Edits to a minibinder against a bacterial DUF4180 domain-containing protein

Target, a bacterial DUF4180 domain-containing protein: MSENEQPQRITESGGLRVLHVDPAGPPIVSSEDTSDLIGNAWVDNADVIALPVSRLDAEFFRLASGQAGAILQKVANYQLKLAVIGDIGAQLAASGALRDFVWESNRGEHIWFFDETSELGQKLEQRKAVLDAALAAQAARTAGAAG

Starting minibinder: NNGYTIEEMLRLFSPAQLKIVRKFLEEGLAEGDDSEEEVIRNLEQGIRAFFDLYVLPEIRALQ

Folding the sequences together gives this model.
Amino acid sequence: MSENEQPQRITESGGLRVLHVDPAGPPIVSSEDTSDLIGNAWVDNADVIALPVSRLDAEFFRLASGQAGAILQKVANYQLKLAVIGDIGAQLAASGALRDFVWESNRGEHIWFFDETSELGQKLEQRKAVLDAALAAQAARTAGAAG
Amino acid sequence: NNGYTIEEMLRLFSPAQLKIVRKFLEEGLAEGDDSEEEVIRNLEQGIRAFFDLYVLPEIRALQ
């Protein structure tokens, strides 16, 4: 019996749970669409939503539409991270604002843009390695001070 | 509502962040699909969102 149970895929990278949104489906556009996405992430205890470019409307990439800002703010308010996965070369060629926004965003902790899911995994593992090193260094300082 | 005016927030943005704001406005007005009022409203929402996520935590960490 193949019910075609396609629950949204969950993987773990860098100690974080990643919800991989099905590339098939309607665009995530409205506040209601975003709330549904967040709800799915919360049900699955996800920390990161990996959202394929195919699930985003062209208006998302036109920054003046306000769509990207609204989606990002809402997702971040629930302490979730968003990773947009797919080739956006055409969109980047069309908008200097988008190029600068993507560059700034990829240096932060709220939204990232990657061509491939593997790049997200690498980002999360690198992030964990930095956190682990900082915790180890802090633990060493605390032990030295006590000793 | 973080208690900052738009002017106050823009003064605290880095040059790179201000560049994004300028390009946002220029591109939005050039498209012609949205009214100037809508572009400005969307820009102000974007400024507030970006400030709350990327700038305000840094300010509060210094306190």
């Amino acid at each position: 019996m193949s019910e075609n149970e396609q629950p949204q895929r969950i993987t773990e990278s860098g100690g974080l749970r990643v919800l991989h949104v099905d590339p098939a489906g309607p665009p995530i556009v409205s506040s209601e669409d975003t709330s549904d996405l967040i709800g799915n992430a919360w049900v699955d205890n996800a920390d990161v939503i990996a959202l394929p470019v195919s699930r985003l409307d062209a208006e998302f990439f036109r920054l003046a539409s306000g769509q990207a800002g609204a989606i990002l703010q809402k997702v971040a308010n629930y302490q979730l991270k968003l990773a947009v996965i797919g080739d956006i070369g055409a969109q980047l060629a069309a908008s200097g604002a988008l190029r600068d926004f993507v560059w700034e965003s990829n240096r932060g902790e709220h939204i990232w843009f990657f061509d491939e899911t593997s790049e997200l995994g690498q980002k999360l593992e690198q992030r964990k390695a930095v956190l682990d090193a900082a915790l180890a260094a802090q633990a060493a300082r605390t032990a030295g001070a006590a000793g | 509502n973080n208690g900052y005016t738009i002017e106050e927030m823009l003064r605290l943005f880095s040059p790179a962040q201000l560049k994004i704001v300028r390009k946002f406005l220029e591109e939005g007005l050039a498209e012609g699909d949205d009214s100037e009022e809508e572009v400005i409203r969307n820009l102000e929402q974007g400024i507030r969102a970006f400030f709350d996520l990327y700038v305000l935590p840094e300010i509060r960490a210094l306190q």

All structures and changes in binding described here are computed predictions, not measurements.

Q: Is I20N/F24N an upgrade over the starting design for predicted binding?

A: No, it is a large downgrade. In the binder's second helix, Ile20 rests against target Asp100, Phe101 and Glu104, and Phe24 against target Leu63 and Ala64. With asparagine at both positions, the candidate has no reliable placement on the target. Small polar side chains probably cover this partly greasy surface poorly, though neither edit can be blamed alone.

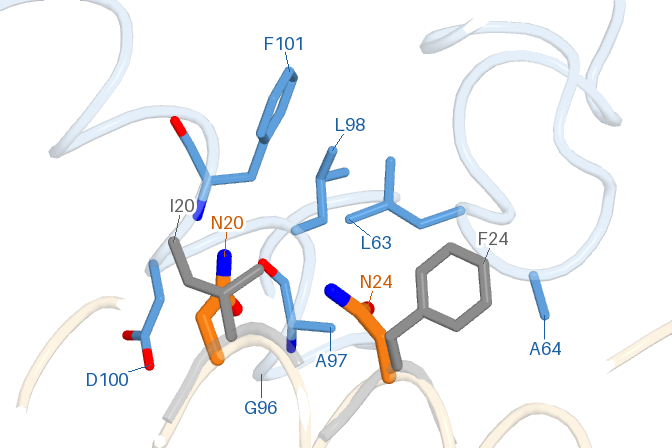
I20N/F24N laid onto the earlier pose near target Leu63, Ala64 and Phe101, with old side chains gray, new ones orange and target residues blue. Only one of the repeated predictions is pictured each time, with dashes for its possible hydrogen bonds; the text goes by what most predictions agree on, which may be fewer bonds.

Q: Is the A16H/G28A candidate a gain, a loss or neutral for predicted binding?

A: A large loss. In the second helix, binder Ala16 only grazes target Glu104, as binder Gly28 does target Ala64. Enlarging both leaves the bound arrangement uncertain. Crowding is possible, but such light contacts do not settle the cause.

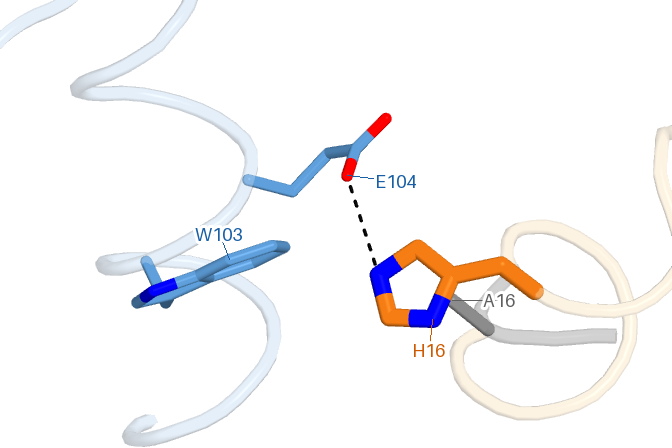
A16H beside target Trp103 and Glu104.

Q: How would binding shift if the binder took on A16N/F24Y?

A: It is predicted to weaken. Binder Asn16 brushes target Glu104 just as alanine does. Binder Tyr24 keeps the ring's contacts with target Leu63 and Ala64 and adds a hydrogen bond to the Leu63 backbone. Burying a hydroxyl may cost more than that bond returns, although Asn16 could also be responsible.

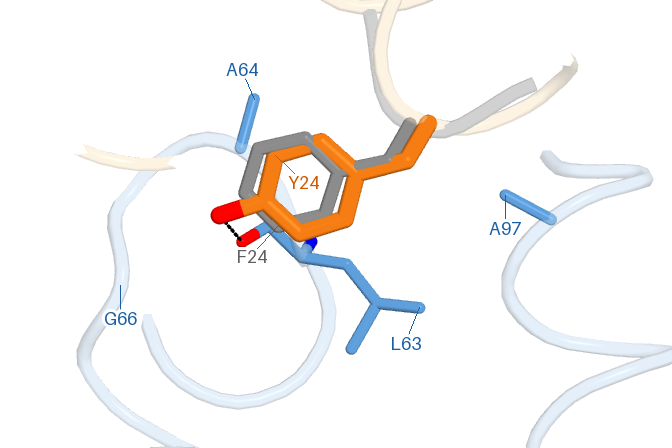
F24Y beside target Leu63 and Ala64.

Q: Would E27R strengthen the binder's grip on the target?

A: No, the predicted grip is far weaker. Binder Glu27, in the second helix, hydrogen-bonds to target Ser95 and the backbone of Gly96 and Ala97. A carboxylate suits this spot, where a target helix begins and exposes backbone NH groups. Arginine cannot accept those bonds, which may be why the candidate finds no convincing fit.

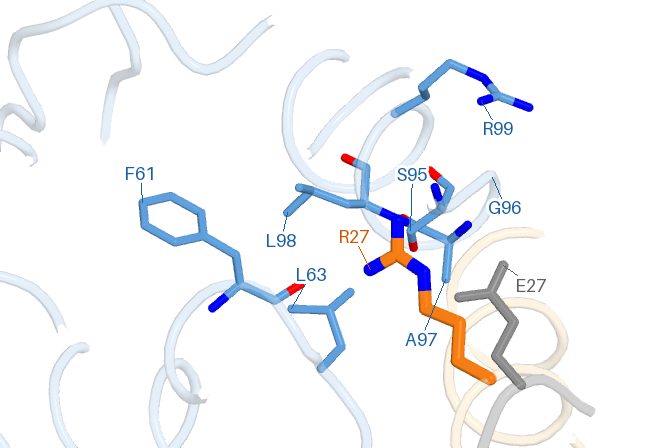
E27R overlaid on the earlier pose near target Ser95, Gly96 and Ala97.

Q: Is A49V/Y54L an upgrade over the best design so far?

A: Yes, it is a large upgrade in predicted binding, and both edits carry forward. In the third helix, binder Val49 keeps alanine's contact with target Gln73 and also reaches Leu72. Binder Leu54 lies against target Glu104 and Ser105, whereas tyrosine meets His110. Elsewhere, binder Ile20 loses touch with target Phe101, and binder Asn42 packs less against target Ser65. The branched hydrophobic side chains may seat the helix better, but their contributions cannot be separated.

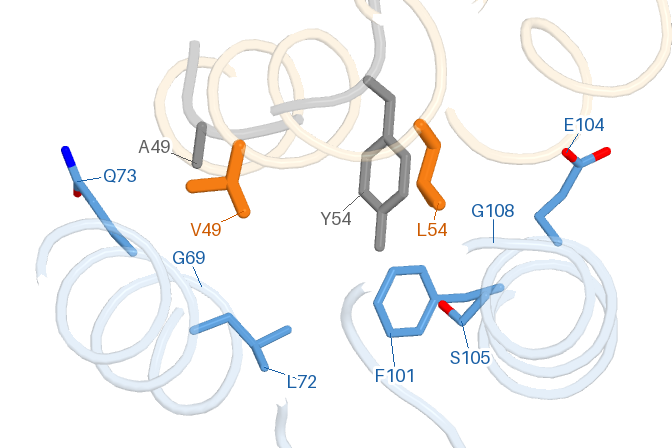
A49V/Y54L with target Leu72, Gln73, Glu104 and Ser105.

Q: Does L53R count as a gain, a loss or neutral for binding?

A: A large predicted loss. Binder Leu53, in the third helix, nestles against target Ala76 and His110, while the arginine candidate cannot be placed with confidence. A long, charged side chain probably fits poorly against that methyl group and ring.

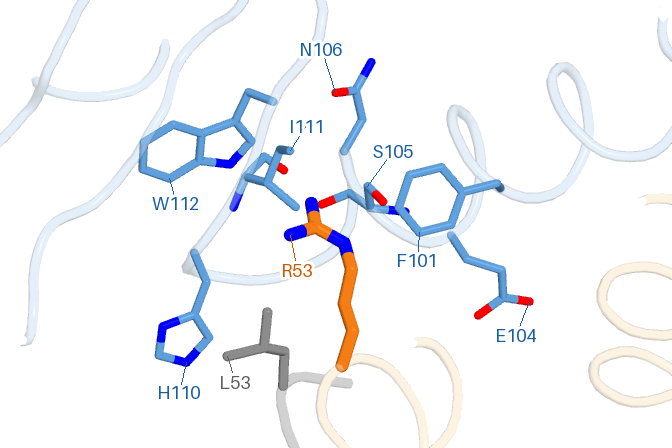
L53R superimposed on the earlier pose near target His110 and Ile111.

Q: How would binding respond to I20V/K23F?

A: It is expected to weaken sharply. Binder Ile20 touches target Asp100, while binder Lys23, a helical turn away, lies along target Gly96 and Ala97 and forms a salt bridge with Asp100. No dependable complex emerges after the edits. The shorter valine, the bulky uncharged ring or both could be responsible.

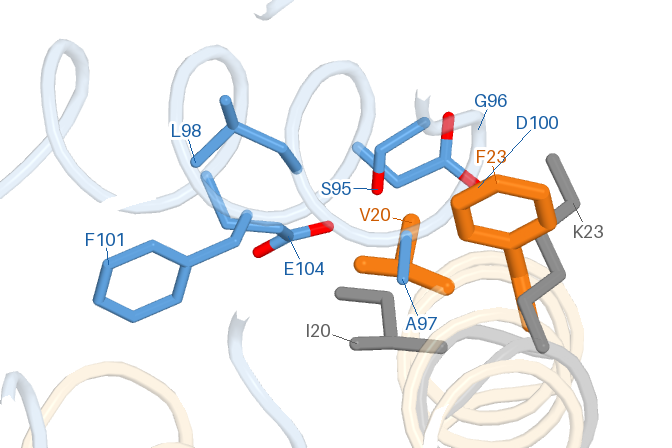
I20V/K23F laid onto the earlier pose near target Gly96, Ala97 and Asp100.

Q: Would L53M tighten the binder's hold?

A: No, the modelled hold is much weaker. Binder Met53 keeps leucine's contact with target His110 but trades Ala76 for Ile111, and binder Leu54 parts from target Ser105. Methionine is also hydrophobic, and these modest shifts do not readily explain so large a drop.

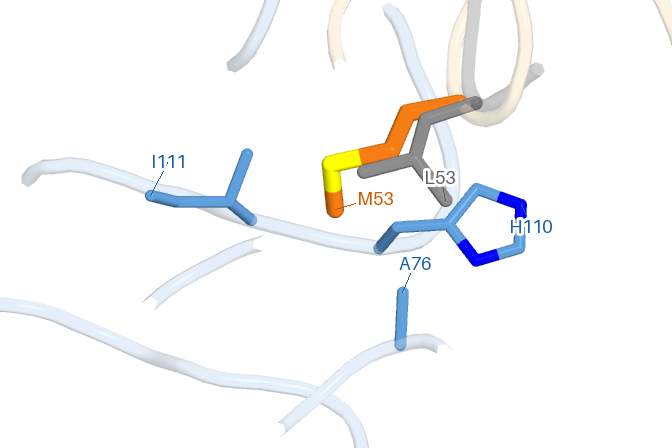
L53M among target Ala76, His110 and Ile111.

Q: Is D33K an upgrade for binding over the best design so far?

A: Yes, it is a predicted upgrade, and it is kept. In the loop between the binder's second and third helices, Asp33 hardly reaches target Arg62, whereas Lys33 lies against it. The longer side chain may add useful packing, but it also brings positive charges together, so the contacts explain the result only partly.

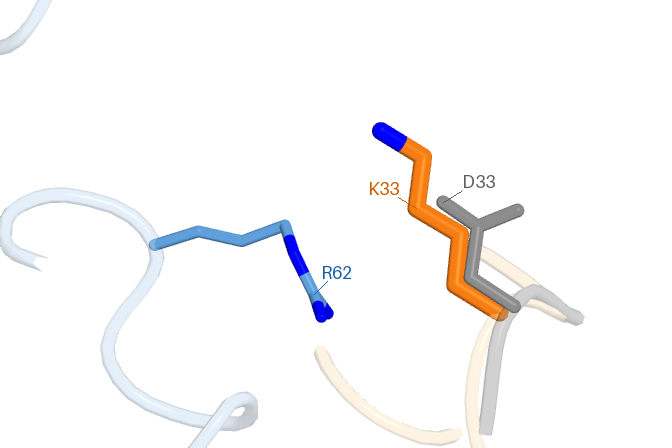
D33K beside target Arg62.

Q: Which label fits K23A/E31R for predicted binding: gain, loss or neutral?

A: Loss, by a wide margin. Binder Lys23 pairs with target Asp100, and binder Glu31, late in the second helix, with target Arg62. Neither replacement can form its predecessor's salt bridge, and the candidate's position becomes uncertain. Lost packing at binder position 23 and repulsion at 31 are both plausible causes.

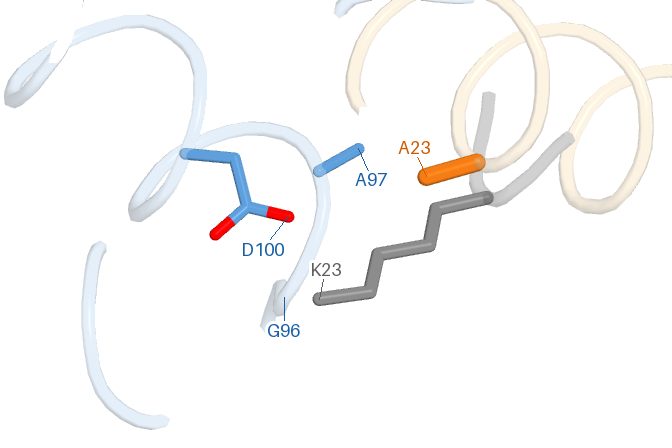
K23A near target Gly96, Ala97 and Asp100.

Q: How would binding shift with I20H?

A: It is predicted to fall steeply. In the best design so far, binder Ile20 sits against target Asp100 and Glu104. Histidine yields no trustworthy bound structure, suggesting that a flat, polar ring substitutes poorly for a branched hydrocarbon against this target helix.

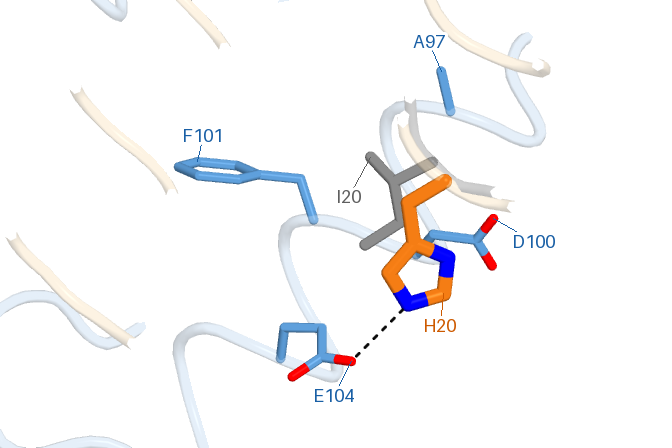
I20H near target Asp100, Phe101 and Glu104.

Q: Would K23I/N42D strengthen the grip?

A: No, the computed grip weakens greatly, with no well-defined docking. Isoleucine removes the charge that binder Lys23 offers target Asp100. Binder Asn42, in the third helix, hydrogen-bonds to the backbone of target Ala64 and Ser65, and aspartate lacks its ability to donate such bonds. That may matter, but the paired edits leave the cause open.

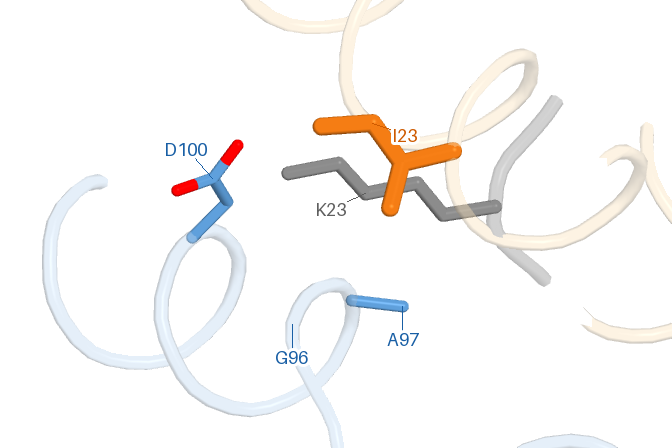
K23I beside target Gly96, Ala97 and Asp100.

Q: Is E27L an upgrade in predicted binding?

A: No, it is a severe downgrade, and the binder has no clear placement. Leucine cannot reproduce the hydrogen bonds from binder Glu27 to target Ser95, Gly96 and Ala97. Since arginine also fares badly here, the site appears to need an acceptor such as the carboxylate.

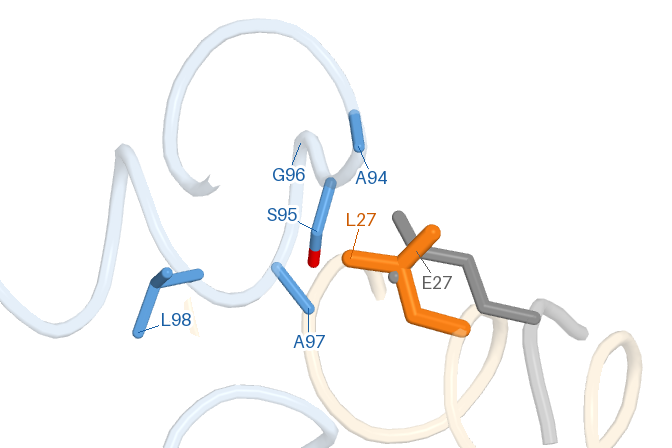
E27L overlaid on the earlier pose near target Ser95, Gly96 and Ala97.

Q: Is K23L a gain, a loss or neutral for binding?

A: Neutral in the prediction, so Lys23 stays. Binder Leu23 still covers target Gly96 and Ala97 but loses Asp100. Meanwhile, binder Lys19 takes up a salt bridge with that aspartate, and binder Ile20 regains target Phe101. These contacts may compensate, and the charge at position 23 appears dispensable.

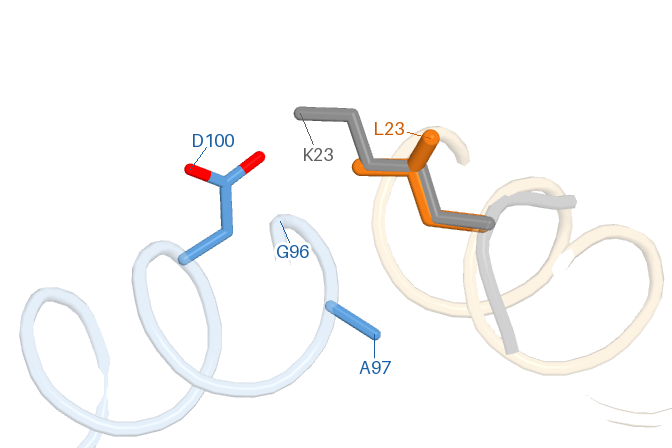
K23L with target Gly96, Ala97 and Asp100.

Q: How would binding change if the binder took on G28S?

A: It is expected to weaken greatly. Binder Gly28 skims target Ala64, but serine makes no lasting target contact. Farther away, binder Phe50, Leu53 and Leu54 lose target Glu104, Ala76 and Ser105 respectively, while binder Pro57 gains target His110. Even a small side chain here may disturb how the helices sit, which would also fit the candidate containing G28A.

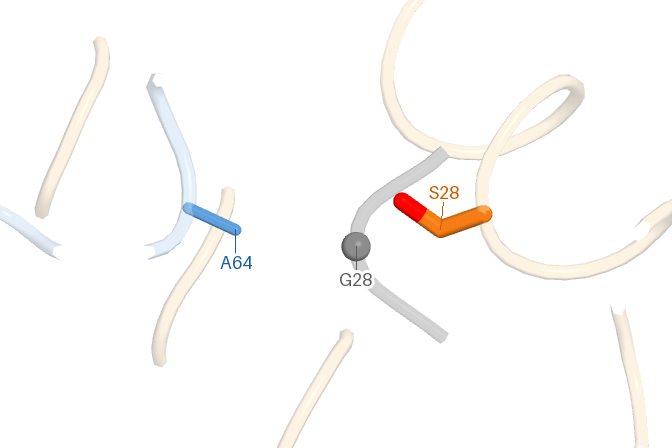
G28S near target Ala64.

Q: Would E31D/L53M strengthen the binder's hold?

A: No, predicted binding stays roughly where it is, and neither edit is kept. Binder Asp31 retains the salt bridge to target Arg62 without glutamate's packing. Binder Met53 loses target Ala76, still touches His110 and Ile111, and makes a backbone hydrogen bond to His110. L53M alone fares far worse on the earlier design, so Asp31 or the intervening D33K may offset it, though the contacts do not show how.

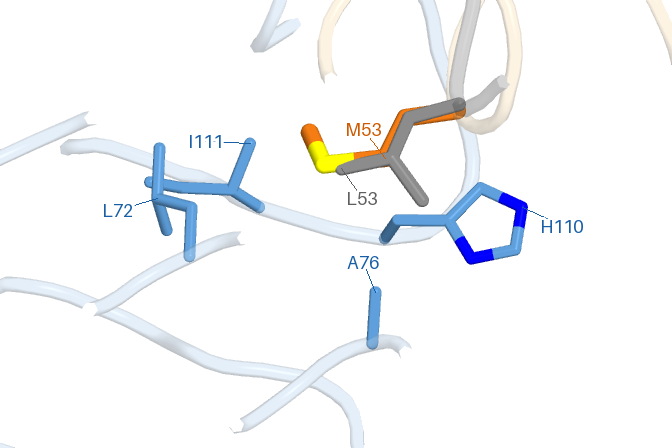
L53M near target Leu72, Ala76, His110 and Ile111.

Q: Is G46F/F50M an upgrade over the best design so far?

A: Yes, predicted binding improves, and both edits carry forward. In the third helix, binder Gly46 has no stable target contact, whereas Phe46 reaches target Leu63 and Phe101. Binder Met50 keeps target Phe101 but gives up Glu104. Binder Ile20 also gains target Phe101, and binder Asp52 hydrogen-bonds to target Gln73, while binder Leu54 loses target Ser105. The new ring plausibly fills a hydrophobic gap while flexible methionine makes room, but neither edit is tested alone.

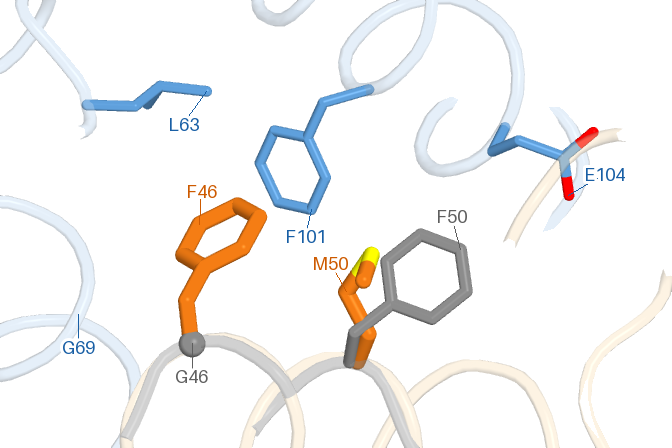
G46F/F50M with target Leu63, Gly69, Phe101 and Glu104.

Q: Does K19S rate as a gain, a loss or neutral for predicted binding?

A: Neutral, so Lys19 stays. This second-helix binder residue only brushes target Asp100, while serine forms a hydrogen bond to it. The bond may simply replace one with water, bringing little net benefit.

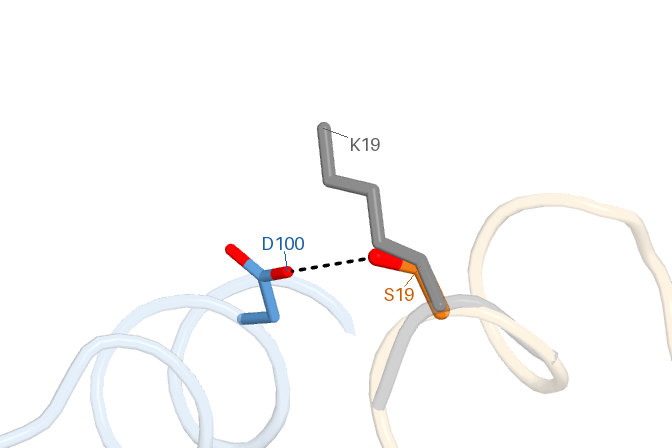
K19S beside target Asp100.

The best design overall carries D33K/G46F/A49V/F50M/Y54L and is predicted to bind far better than the start, with a confidently modelled interface.

Its sequence is: NNGYTIEEMLRLFSPAQLKIVRKFLEEGLAEGKDSEEEVIRNLEQFIRVMFDLLVLPEIRALQ

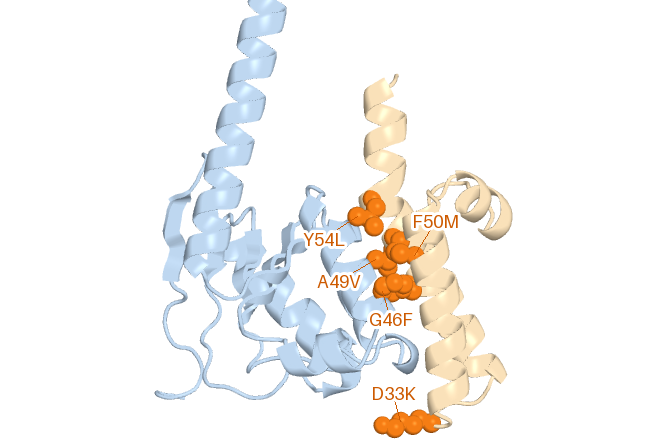
The whole final complex, with the target pale blue, the binder pale orange and side chains that differ from the start as orange spheres.

Against this target, the predictions favor hydrophobic packing from two binder helices, edged by polar contacts. On the second helix, they favor branched Ile20 against target Asp100, Phe101 and Glu104, aromatic Phe24 against target Leu63 and Ala64, and the Glu27 carboxylate at target Ser95 to Ala97. Binder position 23 accepts lysine or leucine, and position 28 does best as glycine.

On the third helix, the favored pairs are Phe46 with Met50, around target Leu63 and Phe101, and Val49 with Leu54, reaching target Leu72 and Glu104. Leucine is the safest choice tried at binder position 53, where methionine depends on context. The favored design also holds binder Asn42 against the target backbone and surrounds target Arg62 with binder Glu31, Lys33 and Asp34.

Within the binder, the predictions argue against polar replacements at position 20, losing the carboxylate at 27, adding a side chain at 28 and placing arginine at 53. An extra hydrogen bond is no assurance of better predicted binding.